Minibinder design against an mRNA interferase

The target is an mRNA interferase from Parcubacteria bacterium 34_609, possibly a single domain of that protein.

Target sequence: MMGYPKKGEIYLVNFDPTIGHEAKKKRPALIISNNIHNQYSPLVTVAPLSSNITKVYPFEVYVSKKSTGLNENSKIMIIQLRSVDQKRLINKIGNIEDNKIINQINKVISEHFDL

Starting binder: GKSIEERLKELKELIEEIKKADKNDKKKLRKIFEKQLKIAKEVFKKVGMSEEEIEDIMEALEDIMEHVLENDEDFDEFAENILIHAEYYIKKYQ

In silico complex, binder last:
Amino acid sequence: MMGYPKKGEIYLVNFDPTIGHEAKKKRPALIISNNIHNQYSPLVTVAPLSSNITKVYPFEVYVSKKSTGLNENSKIMIIQLRSVDQKRLINKIGNIEDNKIINQINKVISEHFDL
Amino acid sequence: GKSIEERLKELKELIEEIKKADKNDKKKLRKIFEKQLKIAKEVFKKVGMSEEEIEDIMEALEDIMEHVLENDEDFDEFAENILIHAEYYIKKYQ
Repeated sequence: MMGYPKKGEIYLVNFDPTIGHEAKKKRPALIISNNIHNQYSPLVTVAPLSSNITKVYPFEVYVSKKSTGLNENSKIMIIQLRSVDQKRLINKIGNIEDNKIINQINKVISEHFDL
Repeated sequence: GKSIEERLKELKELIEEIKKADKNDKKKLRKIFEKQLKIAKEVFKKVGMSEEEIEDIMEALEDIMEHVLENDEDFDEFAENILIHAEYYIKKYQ
């Protein structure tokens, strides 16, 4: 079975640990780890998205709903990278295939790490 | 042409115009934001950003401007964010 989350896919992700009465939070997140990693690890690296776009820093990436397939325009919060267990991935809700956007994401990641 | 410092001063003055503007006058607010975006674009050109990079940033800022105007979002915050972009790229490329 070749079913694993792929780089560039956007999943609805459950970020909450389940501790009794804690409210669960679900948020769109972009898979940014490479596909060799995604296939062989129980973990993937994700960047969360937010539809709160009144302030988008230069080190965040604005993406239109057309480019993501999501219901709202968003920003990708690259500096909030998180390693998550693949079990936290609920379902695929979008994908980024536009090379222009992919290049913007790669540039922000590279600048963040001085690569 | 105007210096980068003169352009930054203009962006700051336009932020003050946004703060003073009637928040119901969307036509006036749009005009002020469009002037800020034009000035920011000139800063991006002056610091040597590529045409592709400039196009990407301007497209994003224009989409955000439309969102802010349509949803009565925090206009002052967006005006500040335009200045932040200009300042960021000045520092990055100089």

All structures here are computed, and the effect of each mutation is inferred from the predicted interface rather than measured.

The first design has tyrosine in place of the binder's His67, which rests against the target's Ile53 from helix 3. The change is predicted to be harmless and is not kept. Tyrosine still meets Ile53 and also reaches the target's Thr54, so either ring seems to serve.

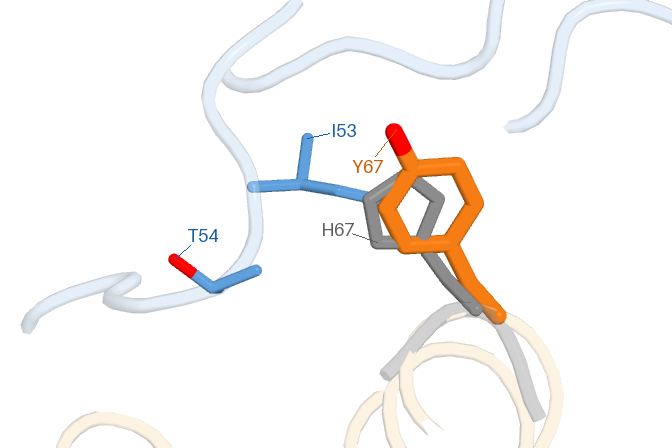
Tyrosine in place of His67 near Ile53 and Thr54, with the old side chain gray, the new one orange and the target's residues blue. The close-ups each come from a single predicted structure, whose polar contacts are dashed; the description keeps to bonds found in a majority of the models.

The next has asparagine in place of Asp56, which forms a salt bridge with the target's Lys100 and a hydrogen bond with its Gln104, and lysine in place of Glu73, a loop residue touching the target's Thr54. Predicted binding is about the same, and neither is adopted. Asn56 only leans on its partners and Lys73 has no steady contact, suggesting that the lost interactions are dispensable.

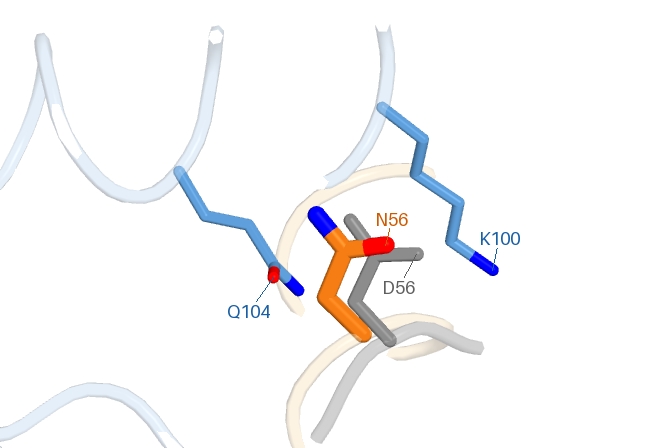
Asparagine in place of Asp56, with the target's Lys100 and Gln104.

On helix 4, leucine goes in place of both Ile84 and Tyr88, which lie against the target's Pro58. The modelled interface deteriorates. Leu88 stays on Pro58, while Leu84 shifts to the target's Tyr57. Poorer coverage of the proline may be the cause, though either mutation could be responsible.

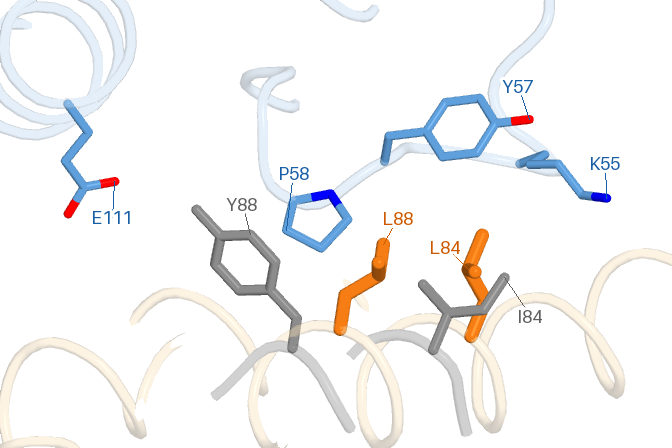
Leucine in place of Ile84 and Tyr88, with the target's Lys55, Tyr57, Pro58 and Glu111.

Alanine in place of His67 changes the residue beside the target's Ile53 again. It comes out behind in the prediction. The methyl group only grazes the target's Ile53 and Asn73. Since tyrosine is tolerated, the position probably needs enough bulk to cover the isoleucine.

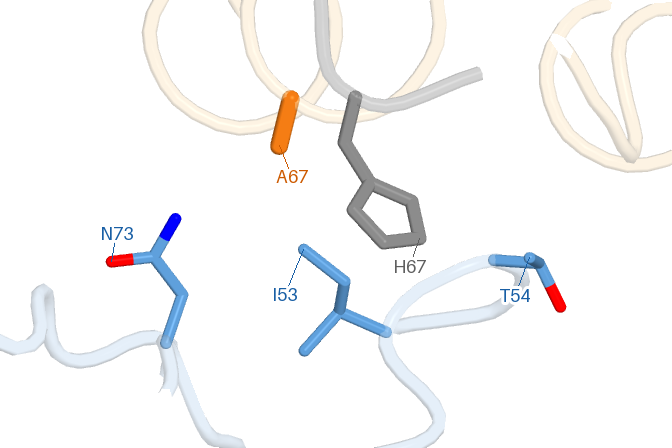
Alanine in place of His67, with the target's Ile53, Thr54 and Asn73.

Glutamate in place of Lys9 reverses a charge on helix 1, where the lysine has no lasting contact with the target. The prediction hardly moves, and Lys9 stays. Glutamate is also clear of the interface, which likely explains the indifference.

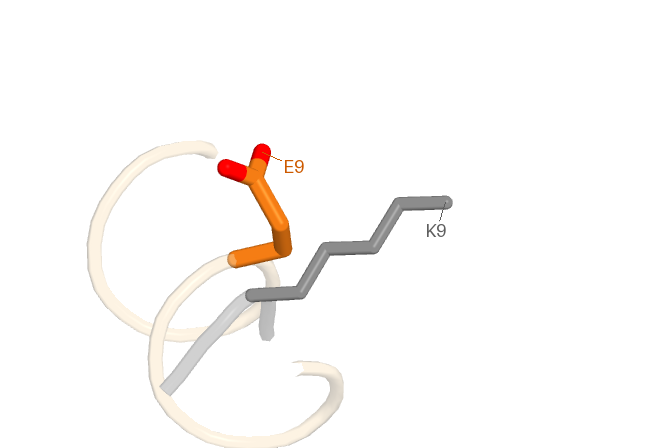
Glutamate in place of Lys9, with no target residue close enough to draw.

Another design has methionine in place of Glu53, which pairs with the target's Lys107, and serine in place of Glu73, next to the target's Thr54. Together they are predicted to be harmless, and the working design is unchanged. Met53 just brushes the target's Glu111 and Ser73 scarcely reaches Thr54, so this salt bridge also appears to matter little.

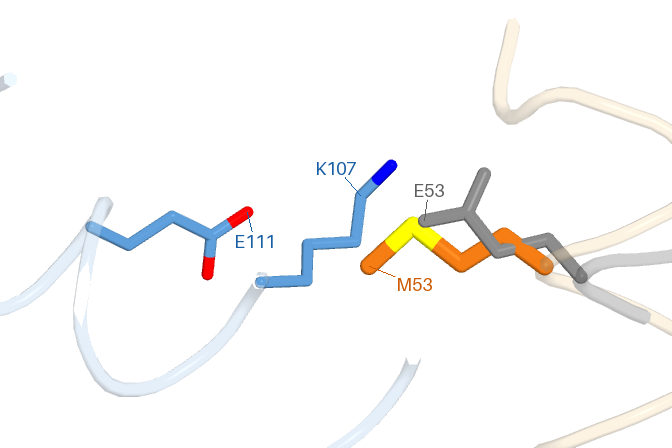
Methionine in place of Glu53, with the target's Lys107 and Glu111.

Alanine goes in place of Ile64, which sits on helix 3 against the target's Val56 and Tyr62. Predicted binding is much weaker. Alanine loses both contacts and only skims the target's Ile53. New hydrogen bonds elsewhere do not compensate, probably because a gap is left in a hydrophobic patch.

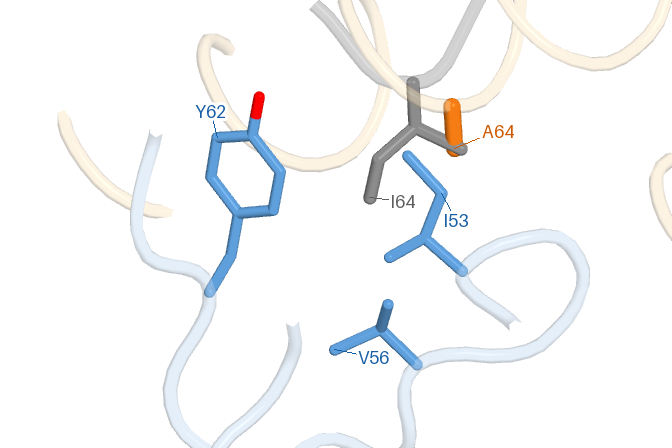
Alanine in place of Ile64, with the target's Ile53, Val56 and Tyr62.

The following design has leucine in place of the same Ile64 and glutamate in place of Asp63, which also touches the target's Tyr62. The modelled interface deteriorates sharply. Both new residues keep the old partners, but the binder's Ala60 leaves Tyr62 and its Glu53 loses the bridge to the target's Lys107. Leucine's different branching may shift the helix, although the glutamate could contribute.

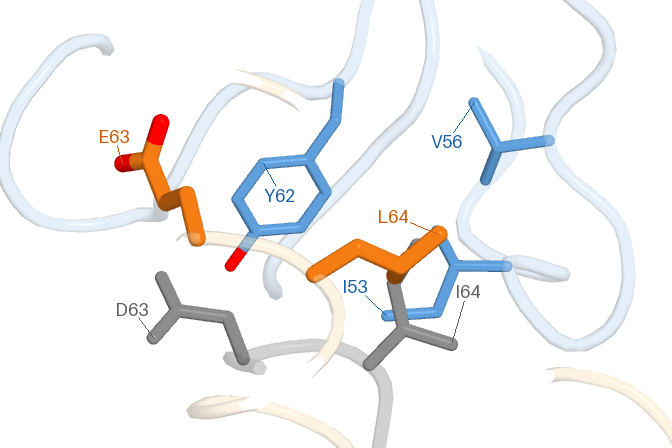
Leucine in place of Ile64 and glutamate in place of Asp63, with the target's Ile53, Val56 and Tyr62.

Next come tyrosine in place of Val68, which lightly touches the target's Thr54, and serine in place of Glu77, which hydrogen-bonds to that threonine and lies along the target's Lys55. The pair is predicted to be harmful. Tyr68 bonds to the backbone of the target's Ile53 and Thr54, but Ser77 keeps only a plain contact with Thr54. Losing the acid beside Lys55 may outweigh the gain, or the new ring may crowd the loop.

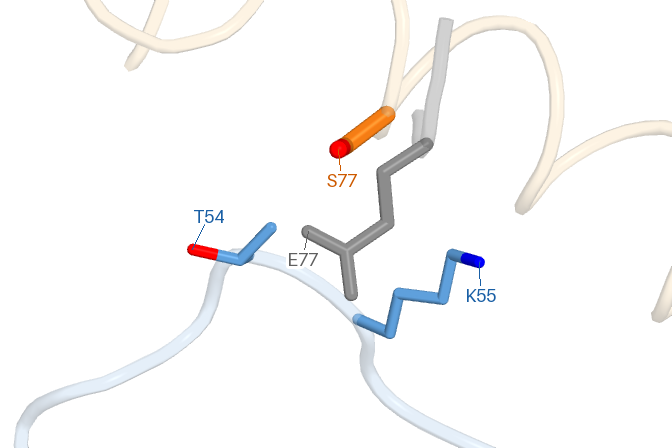
Serine in place of Glu77, with the target's Thr54 and Lys55.

Lysine goes in place of Leu61, which has no steady contact, and asparagine in place of His85, which rests on the target's Pro58. This design comes out ahead in the prediction and becomes the working design. Both new side chains hydrogen-bond to the backbone of the target's Val56, and the binder's Asp74 takes over the bond to the target's Thr54 from Glu77. Satisfying exposed loop backbone plausibly helps, though the credit cannot be divided.

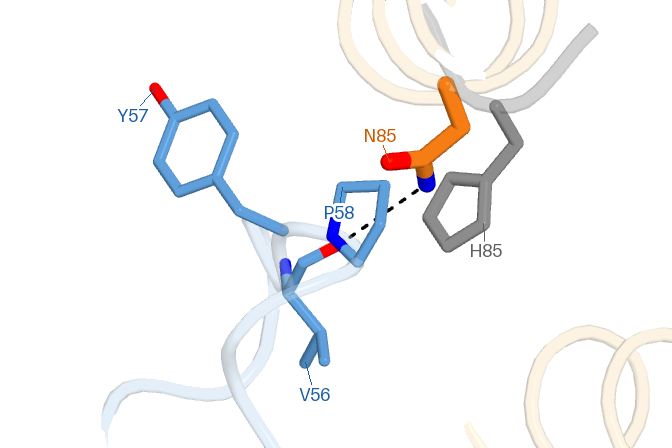
Asparagine in place of His85, with the target's Val56, Tyr57 and Pro58.

On that background comes leucine in place of Ile64, now touching the target's Ile53, Val56 and Tyr62, with phenylalanine in place of Asn85, which bonds to the Val56 backbone. Predicted binding is far weaker. Leu64 keeps its partners and Phe85 spreads over the target's Val56 to Pro58, but the hydrogen bonds from binder positions 61, 74 and 85 vanish. That loss may matter, and leucine at 64 is suspect, having now featured in both this drop and an earlier one.

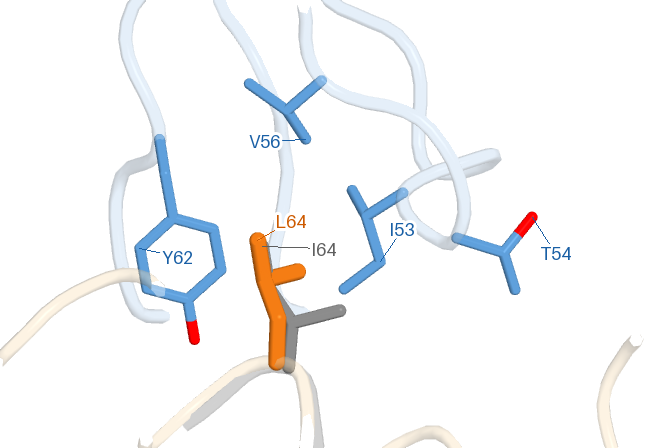
Leucine in place of Ile64, with the target's Ile53, Thr54, Val56 and Tyr62.

Tyrosine in place of the backbone-bonding Asn85 is combined with lysine in place of Asn24, a loop residue off the interface. The design comes out level in the prediction and is set aside. Lys24 finds no partner. Tyr85 covers the target's Val56 to Pro58 and bonds to the backbone of Val56 and Tyr57, perhaps offsetting the bond that the binder's Lys61 loses. A ring can evidently fit here.

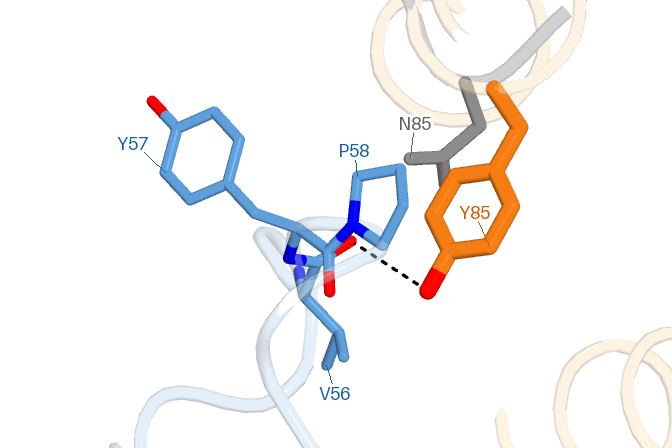
Tyrosine in place of Asn85, with the target's Val56, Tyr57 and Pro58.

Histidine in place of Asp63 and valine in place of Ile64 alter the neighbours lying on the target's Tyr62. The modelled interface holds steady, and neither is retained. Both still touch Tyr62, although valine no longer reaches the target's Ile53 or Val56. Valine branches at the beta carbon as isoleucine does, so that shape may be what alanine and leucine lack.

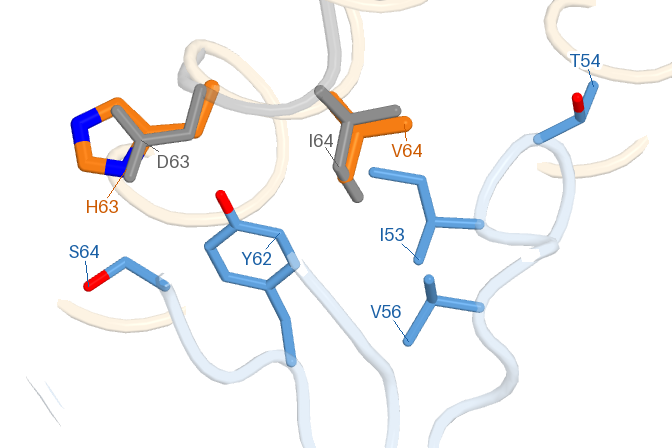
Valine in place of Ile64 and histidine in place of Asp63, with the target's Ile53, Thr54, Val56, Tyr62 and Ser64.

Lysine goes in place of Asn71, a helix 3 residue with no lasting target contact. The mutation is predicted to be helpful and joins the working design. The lysine has no steady partner either, so the contacts do not explain the gain.

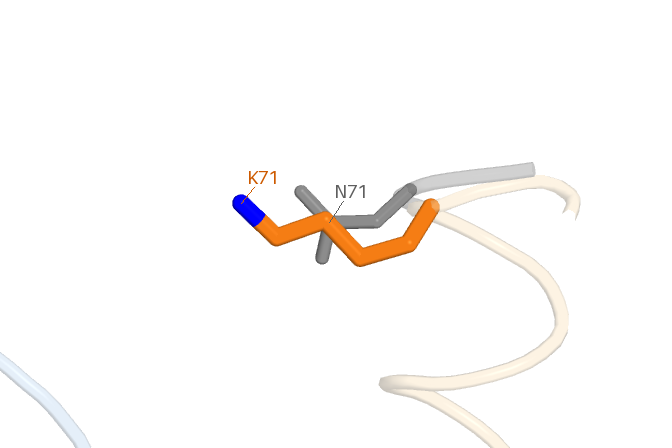
Lysine in place of Asn71, with no target residue near enough to show.

Glutamine in place of Glu53, the partner of the target's Lys107, accompanies isoleucine in place of Asn85, which bonds to the target's Val56 backbone and touches its Pro58. Predicted binding is weaker. Gln53 and Ile85 still touch Lys107 and Pro58 respectively, but the salt bridge and hydrogen bond are gone. Because methionine was tolerated at 53, the nonpolar residue at 85 is the likelier cause.

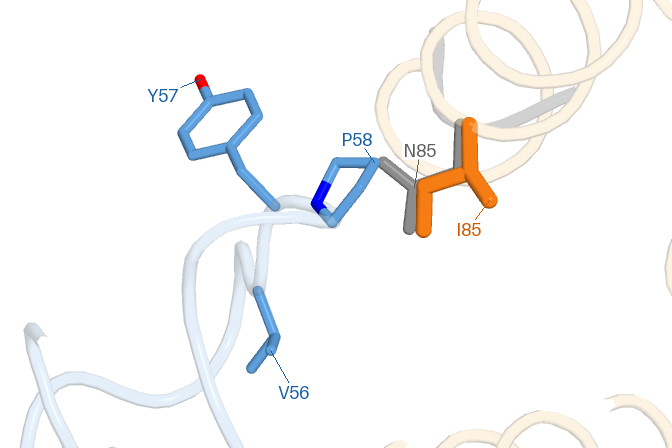
Isoleucine in place of Asn85, with the target's Val56, Tyr57 and Pro58.

Asparagine goes in place of Asp74, which hydrogen-bonds to the target's Thr54, and tyrosine in place of Glu77, beside the target's Lys55. The design falls far behind in the prediction. Both contacts persist, but the hydrogen bond does not. Removing negative charge near Lys55 may be costly, as the design with serine at 77 also suggested.

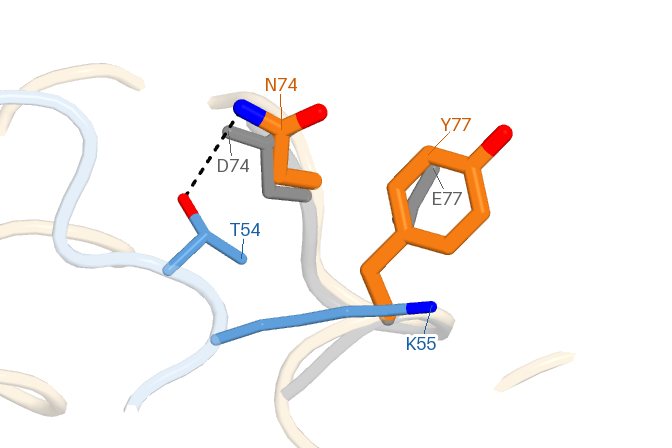
Tyrosine in place of Glu77 and asparagine in place of Asp74, with the target's Thr54 and Lys55.

Glutamate goes in place of Ile84, now against the target's Tyr57, and methionine in place of Tyr88, on the target's Pro58. The modelled interface improves, and both are carried forward. Glu84 hydrogen-bonds to Tyr57 and forms a salt bridge with the target's Lys55, as the binder's Glu80 now does too. Met88 reaches across Pro58 to the target's Phe59. Charge pairing and a flexible hydrophobic chain may each supply something the leucines did not.

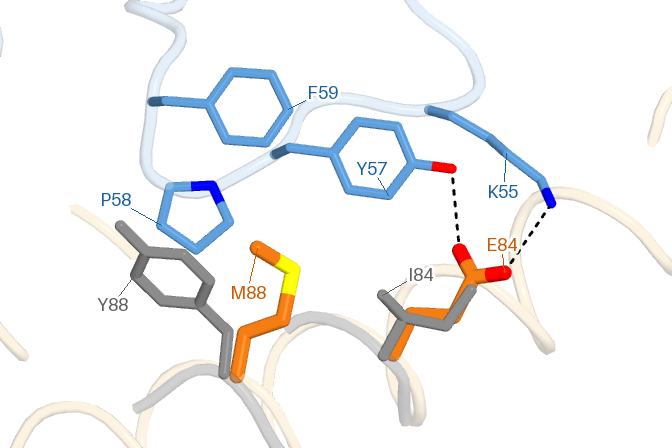
Methionine in place of Tyr88 and glutamate in place of Ile84, with the target's Lys55, Tyr57, Pro58 and Phe59.

Tyrosine goes in place of Asp63, which by now hydrogen-bonds to the target's Tyr62. This is predicted to be harmful, so aspartate remains. The new ring touches Tyr62 without the bond. Since histidine was tolerated earlier, also without a bond, tyrosine's greater size may be part of the problem.

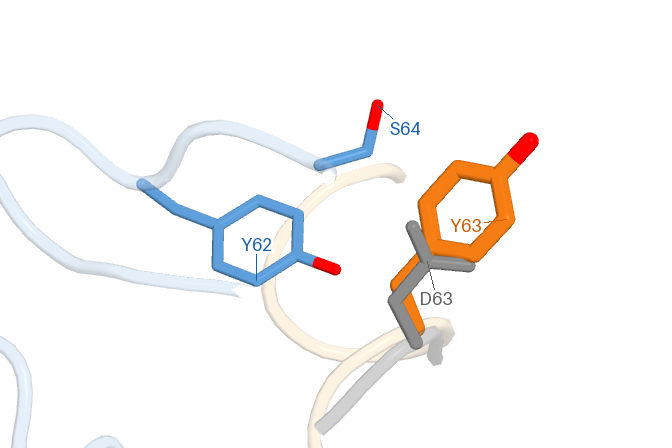
Tyrosine in place of Asp63, with the target's Tyr62 and Ser64.

The best design overall has lysine in place of Leu61 and Asn71, glutamate in place of Ile84, asparagine in place of His85 and methionine in place of Tyr88. Its predicted binding is much stronger than the starting binder's, and its interface is modelled with confidence.

Final binder: GKSIEERLKELKELIEEIKKADKNDKKKLRKIFEKQLKIAKEVFKKVGMSEEEIEDIMEAKEDIMEHVLEKDEDFDEFAENILENAEMYIKKYQ

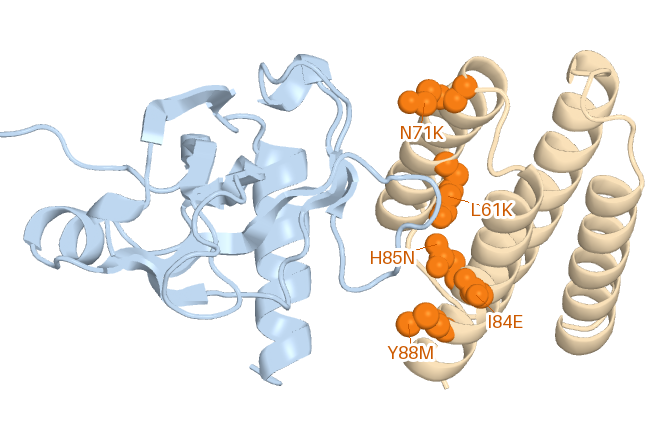
The final complex, with the target pale blue, the binder pale orange and the side chains that differ from the start as orange spheres.

The predictions favor a binder that grips the target's loop from Ile53 to Phe59, along with Tyr62. On helix 3, that means a beta-branched hydrophobic residue at 64, a ring at 67 to cover the target's Ile53, and aspartate rather than tyrosine at 63. Hydrogen bonds to the target's Val56 backbone come from the binder's Lys61, Asn81 and Asn85, with tyrosine an acceptable alternative at 85. Acids are favored at 74, 77, 80 and 84, around the target's Thr54 and Lys55, and methionine at 88 suits its Pro58 and Phe59. Lysine at 71 is preferred for no visible reason, while the salt bridges from binder positions 53 and 56 appear optional.

The predictions disfavor alanine at 64 or 67. On the less certain evidence of paired mutations, it is also best to avoid leucine at 64, purely nonpolar residues at 85, and the loss of the acids near the target's Thr54 and Lys55.